Sequence Variants of a 63-Residue Minibinder against a Stress-Response A/B Barrel Protein

The target was a stress-response A/B barrel domain-containing protein from Gammaproteobacteria, and the binder was a minibinder of 63 residues. The labels of better and worse binding used below were derived from how the interfaces of predicted structures scored; structures and outcomes alike were computed, not measured.

Target sequence: MQKFLQILLLTGLFFTAFGAQAQTDQRVSHVVVVWLKEPGNVQMREKFIEASRALETVPGVISRHVSAVIPSERPKVDDTFDVAVTVTFKNVAALKKYMKSHKHKNMLKDKLKPLVNRVVVYNFGNQ

Starting design: DEDDDRIIIIVTYPNDDPNEAYITVIFKLKNKPRLFIFPVAKDKVGEAIDDIIDFVEKLAEEE

Computed backbone of the complex, before any changes:
Amino acid sequence: MQKFLQILLLTGLFFTAFGAQAQTDQRVSHVVVVWLKEPGNVQMREKFIEASRALETVPGVISRHVSAVIPSERPKVDDTFDVAVTVTFKNVAALKKYMKSHKHKNMLKDKLKPLVNRVVVYNFGNQ
Amino acid sequence: DEDDDRIIIIVTYPNDDPNEAYITVIFKLKNKPRLFIFPVAKDKVGEAIDDIIDFVEKLAEEE
């Protein structure tokens, strides 16, 4: 169980289940921000997005979306990445199974990592 | 600390909802990463992004 003590209380980590929220929401957001080997290359972004769709069907995934960066003129916005992956799981156990699954590991090694310069990963629970 | 002030904006368009988008916002406040996810109407995404950035910038000033 990750501790986002003050952050959960102060930031009001966002839940998408307003009004219809179940008494306990154990959903976990797994966000991967990706810098590709050729920054800004549209064909490389599309190649990453297409290859990454195979991971939508891994058991335990509630939703998985891959999207290109939205350029911004605001100086505080970091638009230097290429693509981001947003995955929702029913709980932390499902996230861990996804990360360890053969389909995930093989797709990463064979199709995704060859395109990637670096990533930053965020995991959030109890939004 | 200038690296702590940067904001990441991610817009996703769920396949199963033709009228809704989600804006994921990641930023640091007092060196702690924060994540917000905002459901918005697709035709309001640009306006919402500007409002969210303004909101985050105000939070950073009030710390």

In its predicted pose, the starting design laid its first strand across the target. Binder residues Ile8, Ile9 and Ile10 met a largely nonpolar surface that included Val33, Val77, Phe81, Ala84 and Tyr122 of the target, while Val11 and Thr12 reached Ile70, Ser67 and His65. Binder Arg6 paired with target Asp78, and the backbone of Ile7 hydrogen-bonded with that of Lys76 and Asp78. Ile26 and Leu35, on the second and third strands, covered target Val31, Tyr122 and Phe124. The binder's helix supplied acidic Asp50, Asp54 and Glu57, all paired with target Arg74, and Ile53, which lay against Arg74 and Val77. Each variant below was built on the running best, the strongest design by prediction up to that point.

(1) The first variant was I26M/I37D/E57S. Ile26 had packed against target Val31 and Tyr122, Ile37 had made only slight contact with Phe14, Ser29 and Gln127, and Glu57 had formed a salt bridge with Arg74 while resting on Lys76. Tagged I26M/I37D/E57S, the binder was predicted to bind the target far less readily, and the starting design remained the running best. The complex could not be modelled with confidence, so there were no new contacts to read. One likely factor was the loss of Glu57's negative charge opposite Arg74, although the three mutations were not separated.

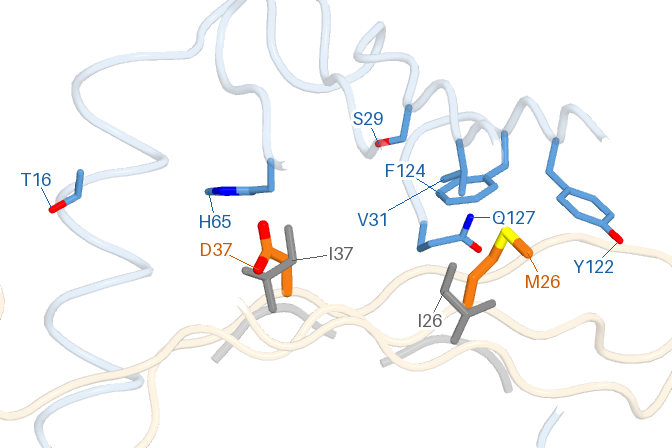
Close-up of I26M and I37D, with the old side chains in gray, the new ones in orange and the target's residues, including Val31, Tyr122 and Phe124, in blue. Only one of the repeated predictions is pictured each time, with dashes for its possible hydrogen bonds; some don't hold up in repeat predictions, and the text doesn't count them.

(2) The next variant, Y13I/E62S, altered two binder residues, Tyr13 on the first strand and Glu62 near the end of the helix, neither of which had a steady contact with the target. Logged against the running best, the variant was predicted to be equivalent, and it was not carried forward. Ile13 and Ser62 also lacked steady contacts, which probably explains why so little changed.

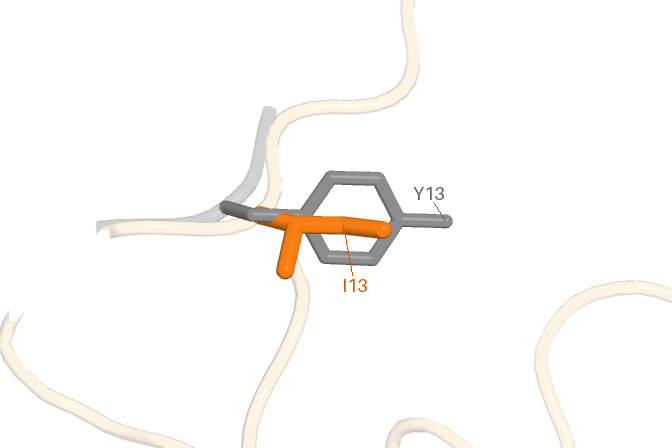
Close-up of Y13I, where no target residue is close enough to be shown.

(3) F38M/D50E paired a residue at the margin with one in the charged cluster. Phe38 had only grazed target Phe14, whereas Asp50 had formed a salt bridge with Arg74. The F38M/D50E change seemed to do nothing to predicted binding, and the starting design was retained. Met38 had no steady contact, while Glu50 kept the salt bridge with Arg74. Aspartate and glutamate carry the same charge, which plausibly accounts for the tolerance at position 50.

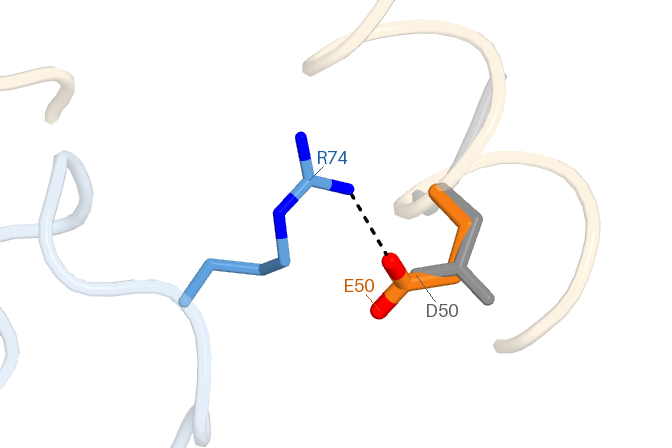
Close-up of D50E beside target Arg74, with the old binder laid onto the new pose.

(4) Y22S/I53N/E57D combined a residue without steady target contact, Tyr22, with two from the helix: Ile53, packed on target Arg74 and Val77, and Glu57, which paired with Arg74 and rested on Lys76. The predicted binding outcome, with the running best as the point of comparison, was a loss, and none of the mutations was kept. Asn53 still touched Arg74 but no longer Val77. Asp57 preserved its own salt bridge, yet those from Asp50 and Asp54 disappeared, as did the contact between Ile8 and Val33. Val56 gained contacts with Arg74 and Val77. A polar asparagine was probably a poorer partner for Val77 than isoleucine had been.

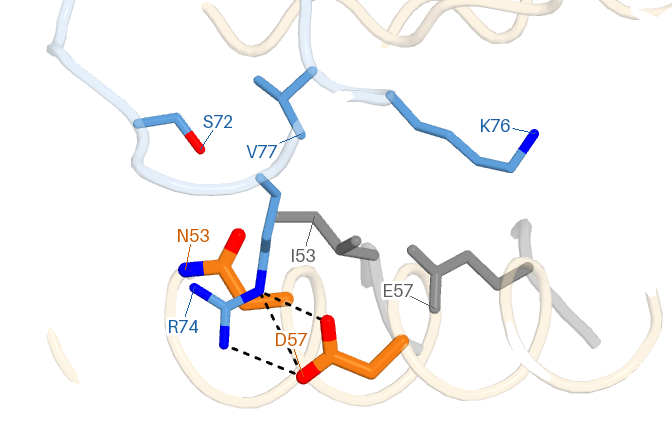
Close-up of I53N and E57D near target Arg74, Lys76 and Val77.

(5) D5V/I7D/I10R changed three residues at the start of the binder. Asp5 had lightly touched target Lys76; Ile7 had packed on Lys76 and Val77 and shared backbone hydrogen bonds with Lys76 and Asp78; Ile10 had packed on Ala84. Note on D5V/I7D/I10R: predicted binding went down by a large margin, leaving the starting design in place. No reliable pose was obtained. Placing charged side chains where two isoleucines had met nonpolar target residues was a likely contributor.

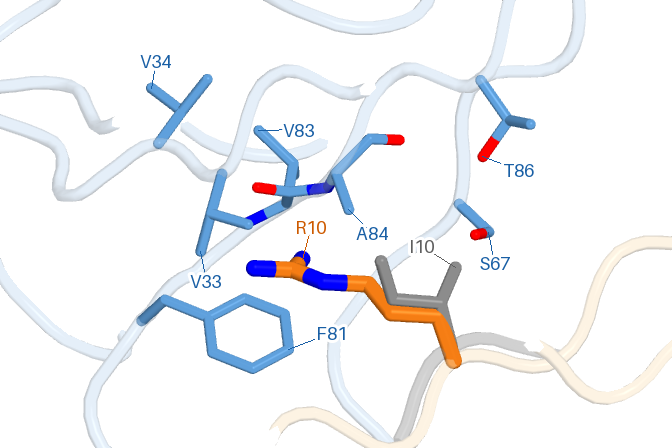
Close-up of I10R near target Val33, Phe81 and Ala84, with the variant laid onto the earlier design's pose.

(6) I7K/P14E replaced the same Ile7, this time with lysine, together with Pro14, which had made slight contact with target His65. Checked in silico, I7K/P14E looked like a binder downgrade, and the starting design stood. The pose moved: Lys7 only skimmed Lys76, and Glu14 had no steady contact. Ile8 took up a backbone hydrogen bond with Lys76 and packed on Val77, but left Val33. Arg6 lost its salt bridge with Asp78 and came near the like-charged Lys76. That lost ion pair may have counted against the variant, though the contacts do not divide the blame between the two mutations.

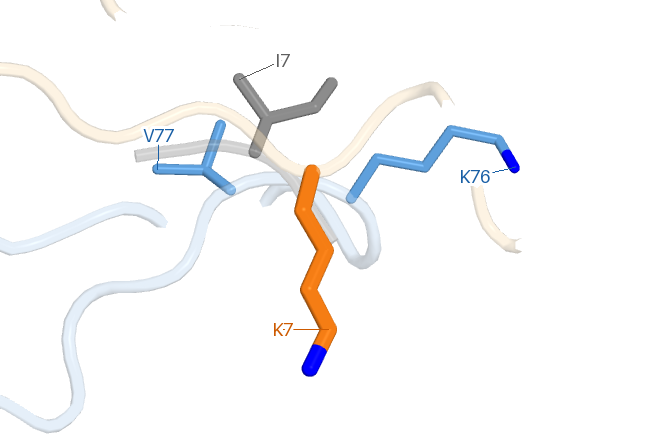
Close-up of I7K beside target Lys76 and Val77.

(7) I7K/V11F was also built on the starting design. Ile7 had its backbone bonds and side-chain packing, as before, and Val11 had packed on target Ile70 while its backbone hydrogen-bonded to Ser67. Tagged I7K/V11F, the binder was predicted to bind the target more readily, and both mutations entered the running best. Lys7 retained a backbone hydrogen bond with Lys76, and Phe11 packed on Val31, Ser67 and Ala84. The pose shifted again, with the same losses at Arg6 and Ile8 as in the preceding variant and similar gains at Ile8. The larger aromatic side chain at position 11 may have more than repaid those losses.

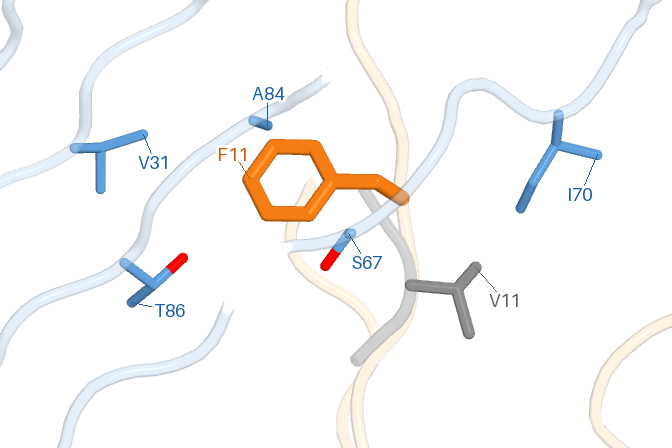
Close-up of V11F among target Val31, Ser67, Ile70 and Ala84.

(8) I9D/F11V/L35F was built on this new running best. In the shifted pose, Ile9 packed on target Val33 and Phe81, Phe11 on Val31, Ser67 and Ala84, and Leu35 on Val31 and Phe124. Logged against the running best, I9D/F11V/L35F was predicted to be far worse, and it was set aside. The pose was too uncertain to interpret. An acidic side chain at position 9, where the target offered Val33 and Phe81, was probably unfavorable, but the other two mutations may have contributed.

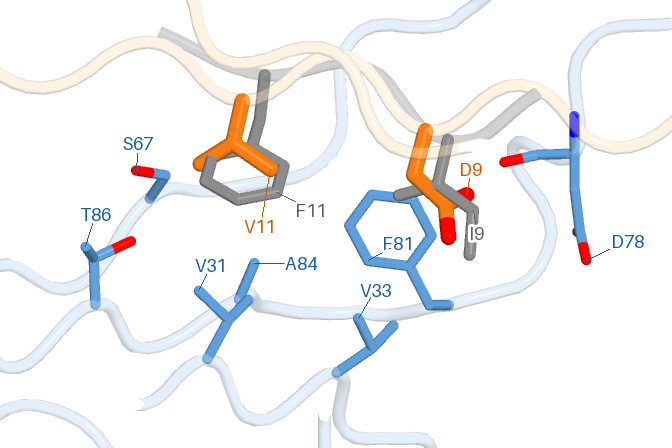
Close-up of I9D and F11V near target Val31, Val33, Phe81 and Ala84, with the variant laid onto the earlier design's pose.

(9) R6Y/K28V/I53L touched all three parts of the interface. Arg6 now had only slight contact with target Lys76, Asp78 and Thr80, Lys28 had no steady contact, and Ile53 packed on Arg74 and Val77. The R6Y/K28V/I53L change seemed to help predicted binding, and all three mutations were carried forward. Tyr6 packed on Lys76, Val28 on Tyr122, and Leu53 kept both of its partners. Ile9 gained Tyr122, Ile26 gained Phe124, and the backbone of Asp50 hydrogen-bonded to Arg74; Ile8 lost its packing on Lys76, and Leu35 lost Val31. Added nonpolar contact around Tyr122 is a plausible reason, although no single mutation can be credited.

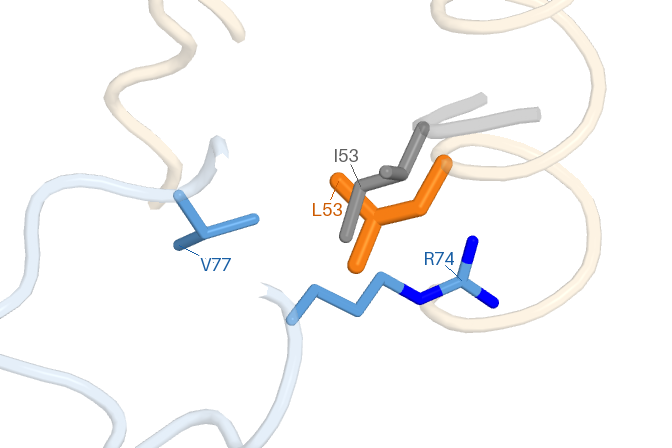
Close-up of I53L against target Arg74 and Val77.

(10) Y6Q/F11V/L35W altered Tyr6, packed on target Lys76; Phe11, packed on Val31, Ser67 and Ala84; and Leu35, packed on Phe124. The predicted binding outcome, relative to the running best, was a large loss, so the three residues were left unchanged. Gln6 still met Lys76 and Trp35 still met Phe124, but Val11 kept only Ala84. In a shifted pose, Pro33 lost Phe124, while Pro14 gained packing and a backbone hydrogen bond to His65 and Ile8 regained Lys76. Valine's smaller size probably explains the reduced contact at position 11.

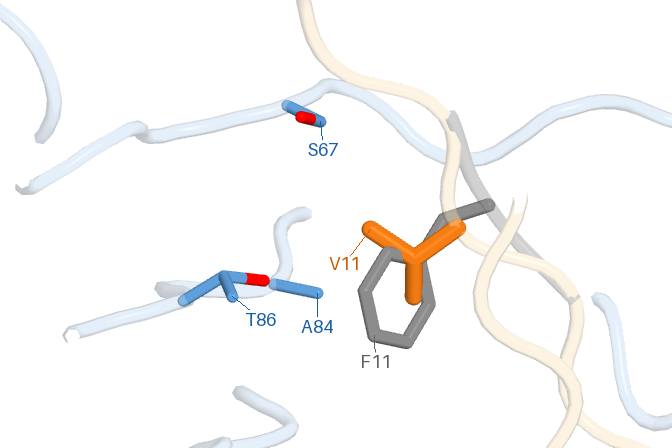
Close-up of F11V near target Ser67, Ala84 and Thr86, with the old binder laid onto the new pose.

(11) T24W/P39V changed two residues, on the second and third strands, that had no steady contact with the target. Note on T24W/P39V: predicted binding stayed put, and the running best was unchanged. Trp24 packed on Ser29, Val31 and Thr86, while Val39 remained without a steady partner. Tyr13 lost its contact with Thr86, which may have offset part of the tryptophan's gain.

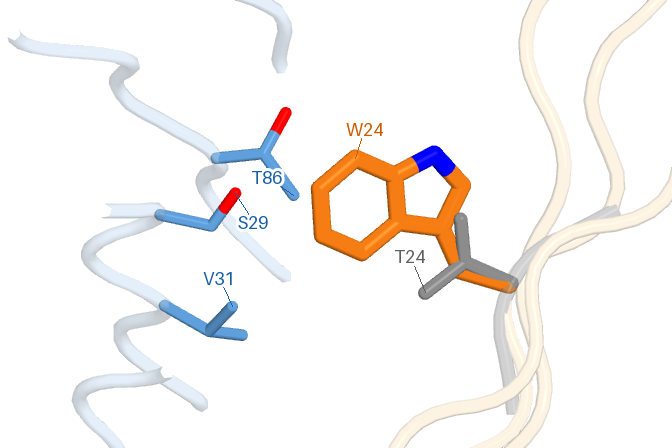
Close-up of T24W among target Ser29, Val31 and Thr86.

(12) D4W/I8W/D54W introduced three tryptophans. Asp4 had made slight contact with target Lys76; Ile8 had packed on Val77 and shared backbone hydrogen bonds with Lys76 and Asp78; Asp54 had formed a salt bridge with Arg74. Checked in silico, D4W/I8W/D54W looked like a severe downgrade, and it was not adopted. The prediction gave no dependable arrangement to examine. Tryptophan cannot replace aspartate's charge opposite Arg74, which was probably one part of the loss.

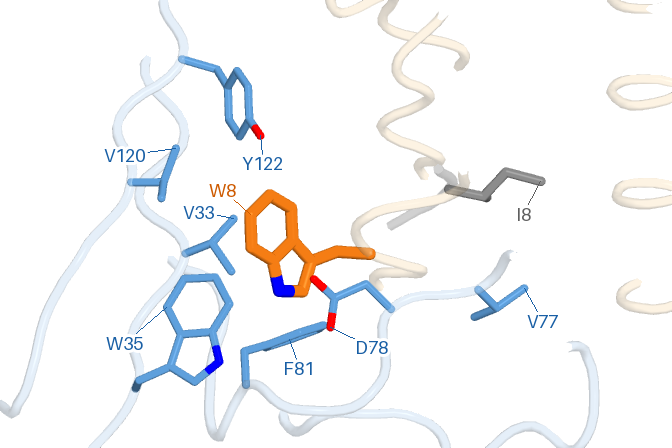
Close-up of I8W near target Val77, Asp78, Phe81 and Tyr122, with the variant laid onto the earlier design's pose.

(13) D5I/K7S/I8V affected neighboring residues. Asp5 had lightly touched target Lys76, Lys7 had made slight contact with Lys76, Asp78 and Tyr122, and Ile8 had the packing and backbone bonds already described. Tagged D5I/K7S/I8V, the binder was predicted to bind the target far less readily, and the running best was kept. Again the pose could not be trusted. I8V is a mild substitution, and the earlier contacts do not explain so large a drop.

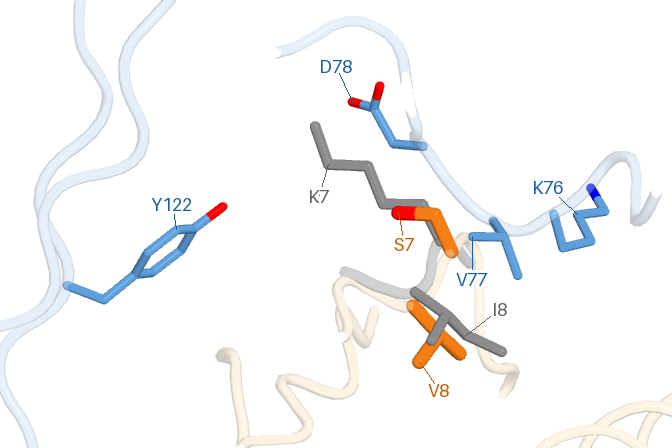
Close-up of K7S and I8V near target Lys76, Val77, Asp78 and Tyr122, with the variant laid onto the earlier design's pose.

(14) I10V/V28E/I49L involved Ile10, in slight contact with target Ile70, Val77 and Phe81; Val28, packed on Tyr122; and Ile49, close to Ile70. Logged against the running best, I10V/V28E/I49L was predicted to be worse, and it went no further. Val10 kept the same slight contacts, and Leu49 now packed on Ile70. Glu28 formed a hydrogen bond to Tyr122, but Ile9 lost its packing there. Replacing a nonpolar side chain with a charged one beside the tyrosine ring was a likely cost.

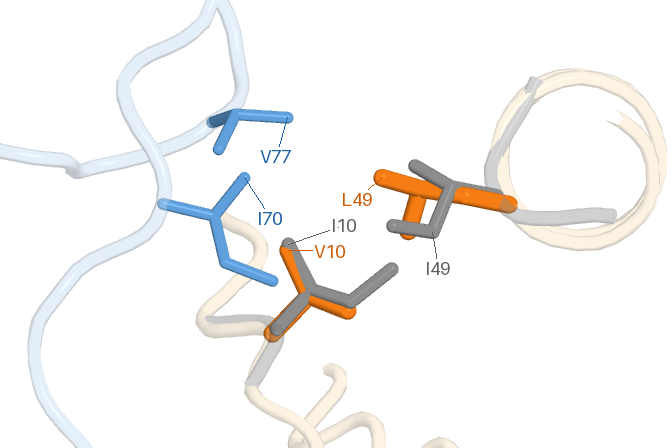
Close-up of I10V and I49L near target Ile70 and Val77.

(15) F11T/L35S/L53Q replaced three nonpolar contact residues: Phe11, on target Val31, Ser67 and Ala84; Leu35, on Phe124; and Leu53, on Arg74 and Val77. The F11T/L35S/L53Q change seemed to hurt predicted binding badly, and all three original residues stayed. No confident arrangement emerged. Smaller or more polar side chains probably covered the nonpolar target surface less well, but their separate effects are unknown.

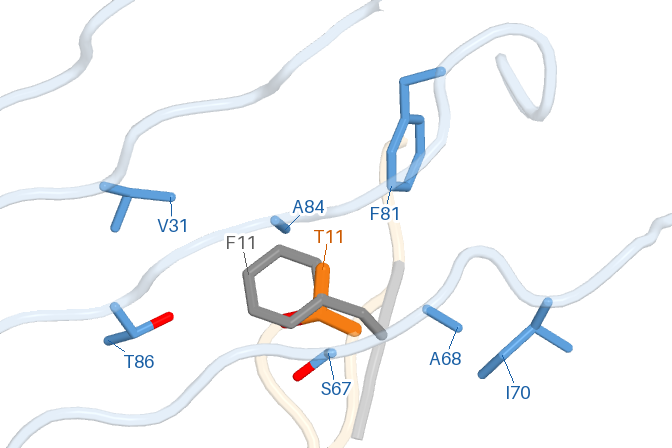
Close-up of F11T near target Val31, Ser67, Ile70 and Ala84, with the variant laid onto the earlier design's pose.

(16) F11V/Y13D paired Phe11, with the contacts just described, and Tyr13, which since the pose shift had packed on target His65 and Thr86. The predicted binding outcome, with the running best as the point of comparison, was a large loss, and neither mutation was retained. Val11 kept only a slight contact with Ala84. Asp13 packed on His65 and hydrogen-bonded to it, but no longer met Thr86. The smaller side chains at both positions probably left less contact surface.

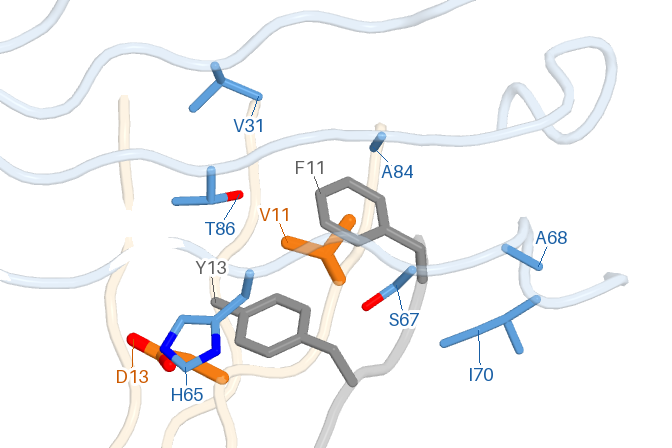
Close-up of F11V and Y13D near target Val31, His65, Ala84 and Thr86.

(17) I10F/Y13F/E57M altered Ile10, in slight contact with target Ile70, Val77 and Phe81; Tyr13, on His65 and Thr86; and Glu57, in a salt bridge with Arg74. Note on I10F/Y13F/E57M: predicted binding went down sharply, so the running best stood. Phe10 packed on Ile70 and Val77, Phe13 kept His65 but lost Thr86, and Met57 packed on Arg74 and Lys76. Methionine's lack of charge, which ended the salt bridge, was a probable contributor.

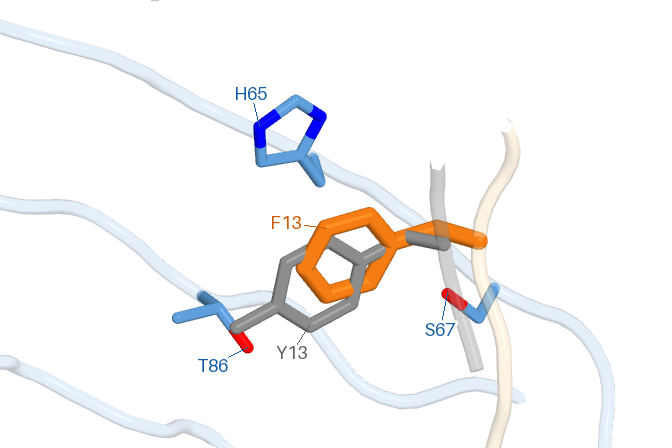
Close-up of Y13F near target His65, Ser67 and Thr86.

The overall best by prediction was therefore the design from the ninth variant, which carried R6Y, I7K, V11F, K28V and I53L relative to the start. It was predicted to bind far better than the starting design, and its modelled interface was confident.

Final design: DEDDDYKIIIFTYPNDDPNEAYITVIFVLKNKPRLFIFPVAKDKVGEAIDDILDFVEKLAEEE

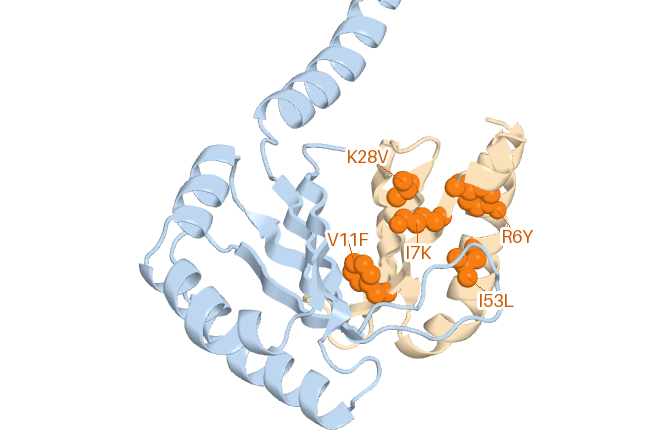
The whole final complex, with the target in pale blue, the binder in pale orange and the side chains that differ from the start as orange spheres.

Taken together, the predictions favored a binder whose first strand presented nonpolar and aromatic side chains to the target. Position 11 had the most consistent record: phenylalanine, against target Val31, Ser67 and Ala84, arrived with a gain, and every variant that replaced it with valine or threonine was much worse, though always alongside other mutations. Isoleucine was favored at positions 8, 9 and 10, near Val33, Val77, Phe81 and Tyr122; variants with charge at 9 or 10 fell sharply, and larger or smaller nonpolar replacements at 8 or 10 also accompanied losses. Tyrosine at position 13 mattered only once the pose had shifted towards His65 and Thr86. Tyrosine at position 6 suited Lys76, while lysine at position 7 appeared in both a loss and a gain, so its own value remains open.

On the other strands, the predictions favored nonpolar residues at 26, 28 and 35, facing Tyr122 and Phe124, although changes at 35 were never tested apart from changes at 11. On the helix, they favored isoleucine or leucine at 53, against Val77, and acidic residues at 50, 54 and 57, around Arg74. Glutamate served as well as aspartate at 50, whereas variants that removed the charge at 54 or 57 were much worse. Positions 38, 39 and 62, with little or no contact, tolerated change, and tryptophan at 24 added contacts without a predicted benefit. The patterns to avoid were therefore charge against the nonpolar strands, a small side chain at position 11, and loss of the acidic residues facing Arg74.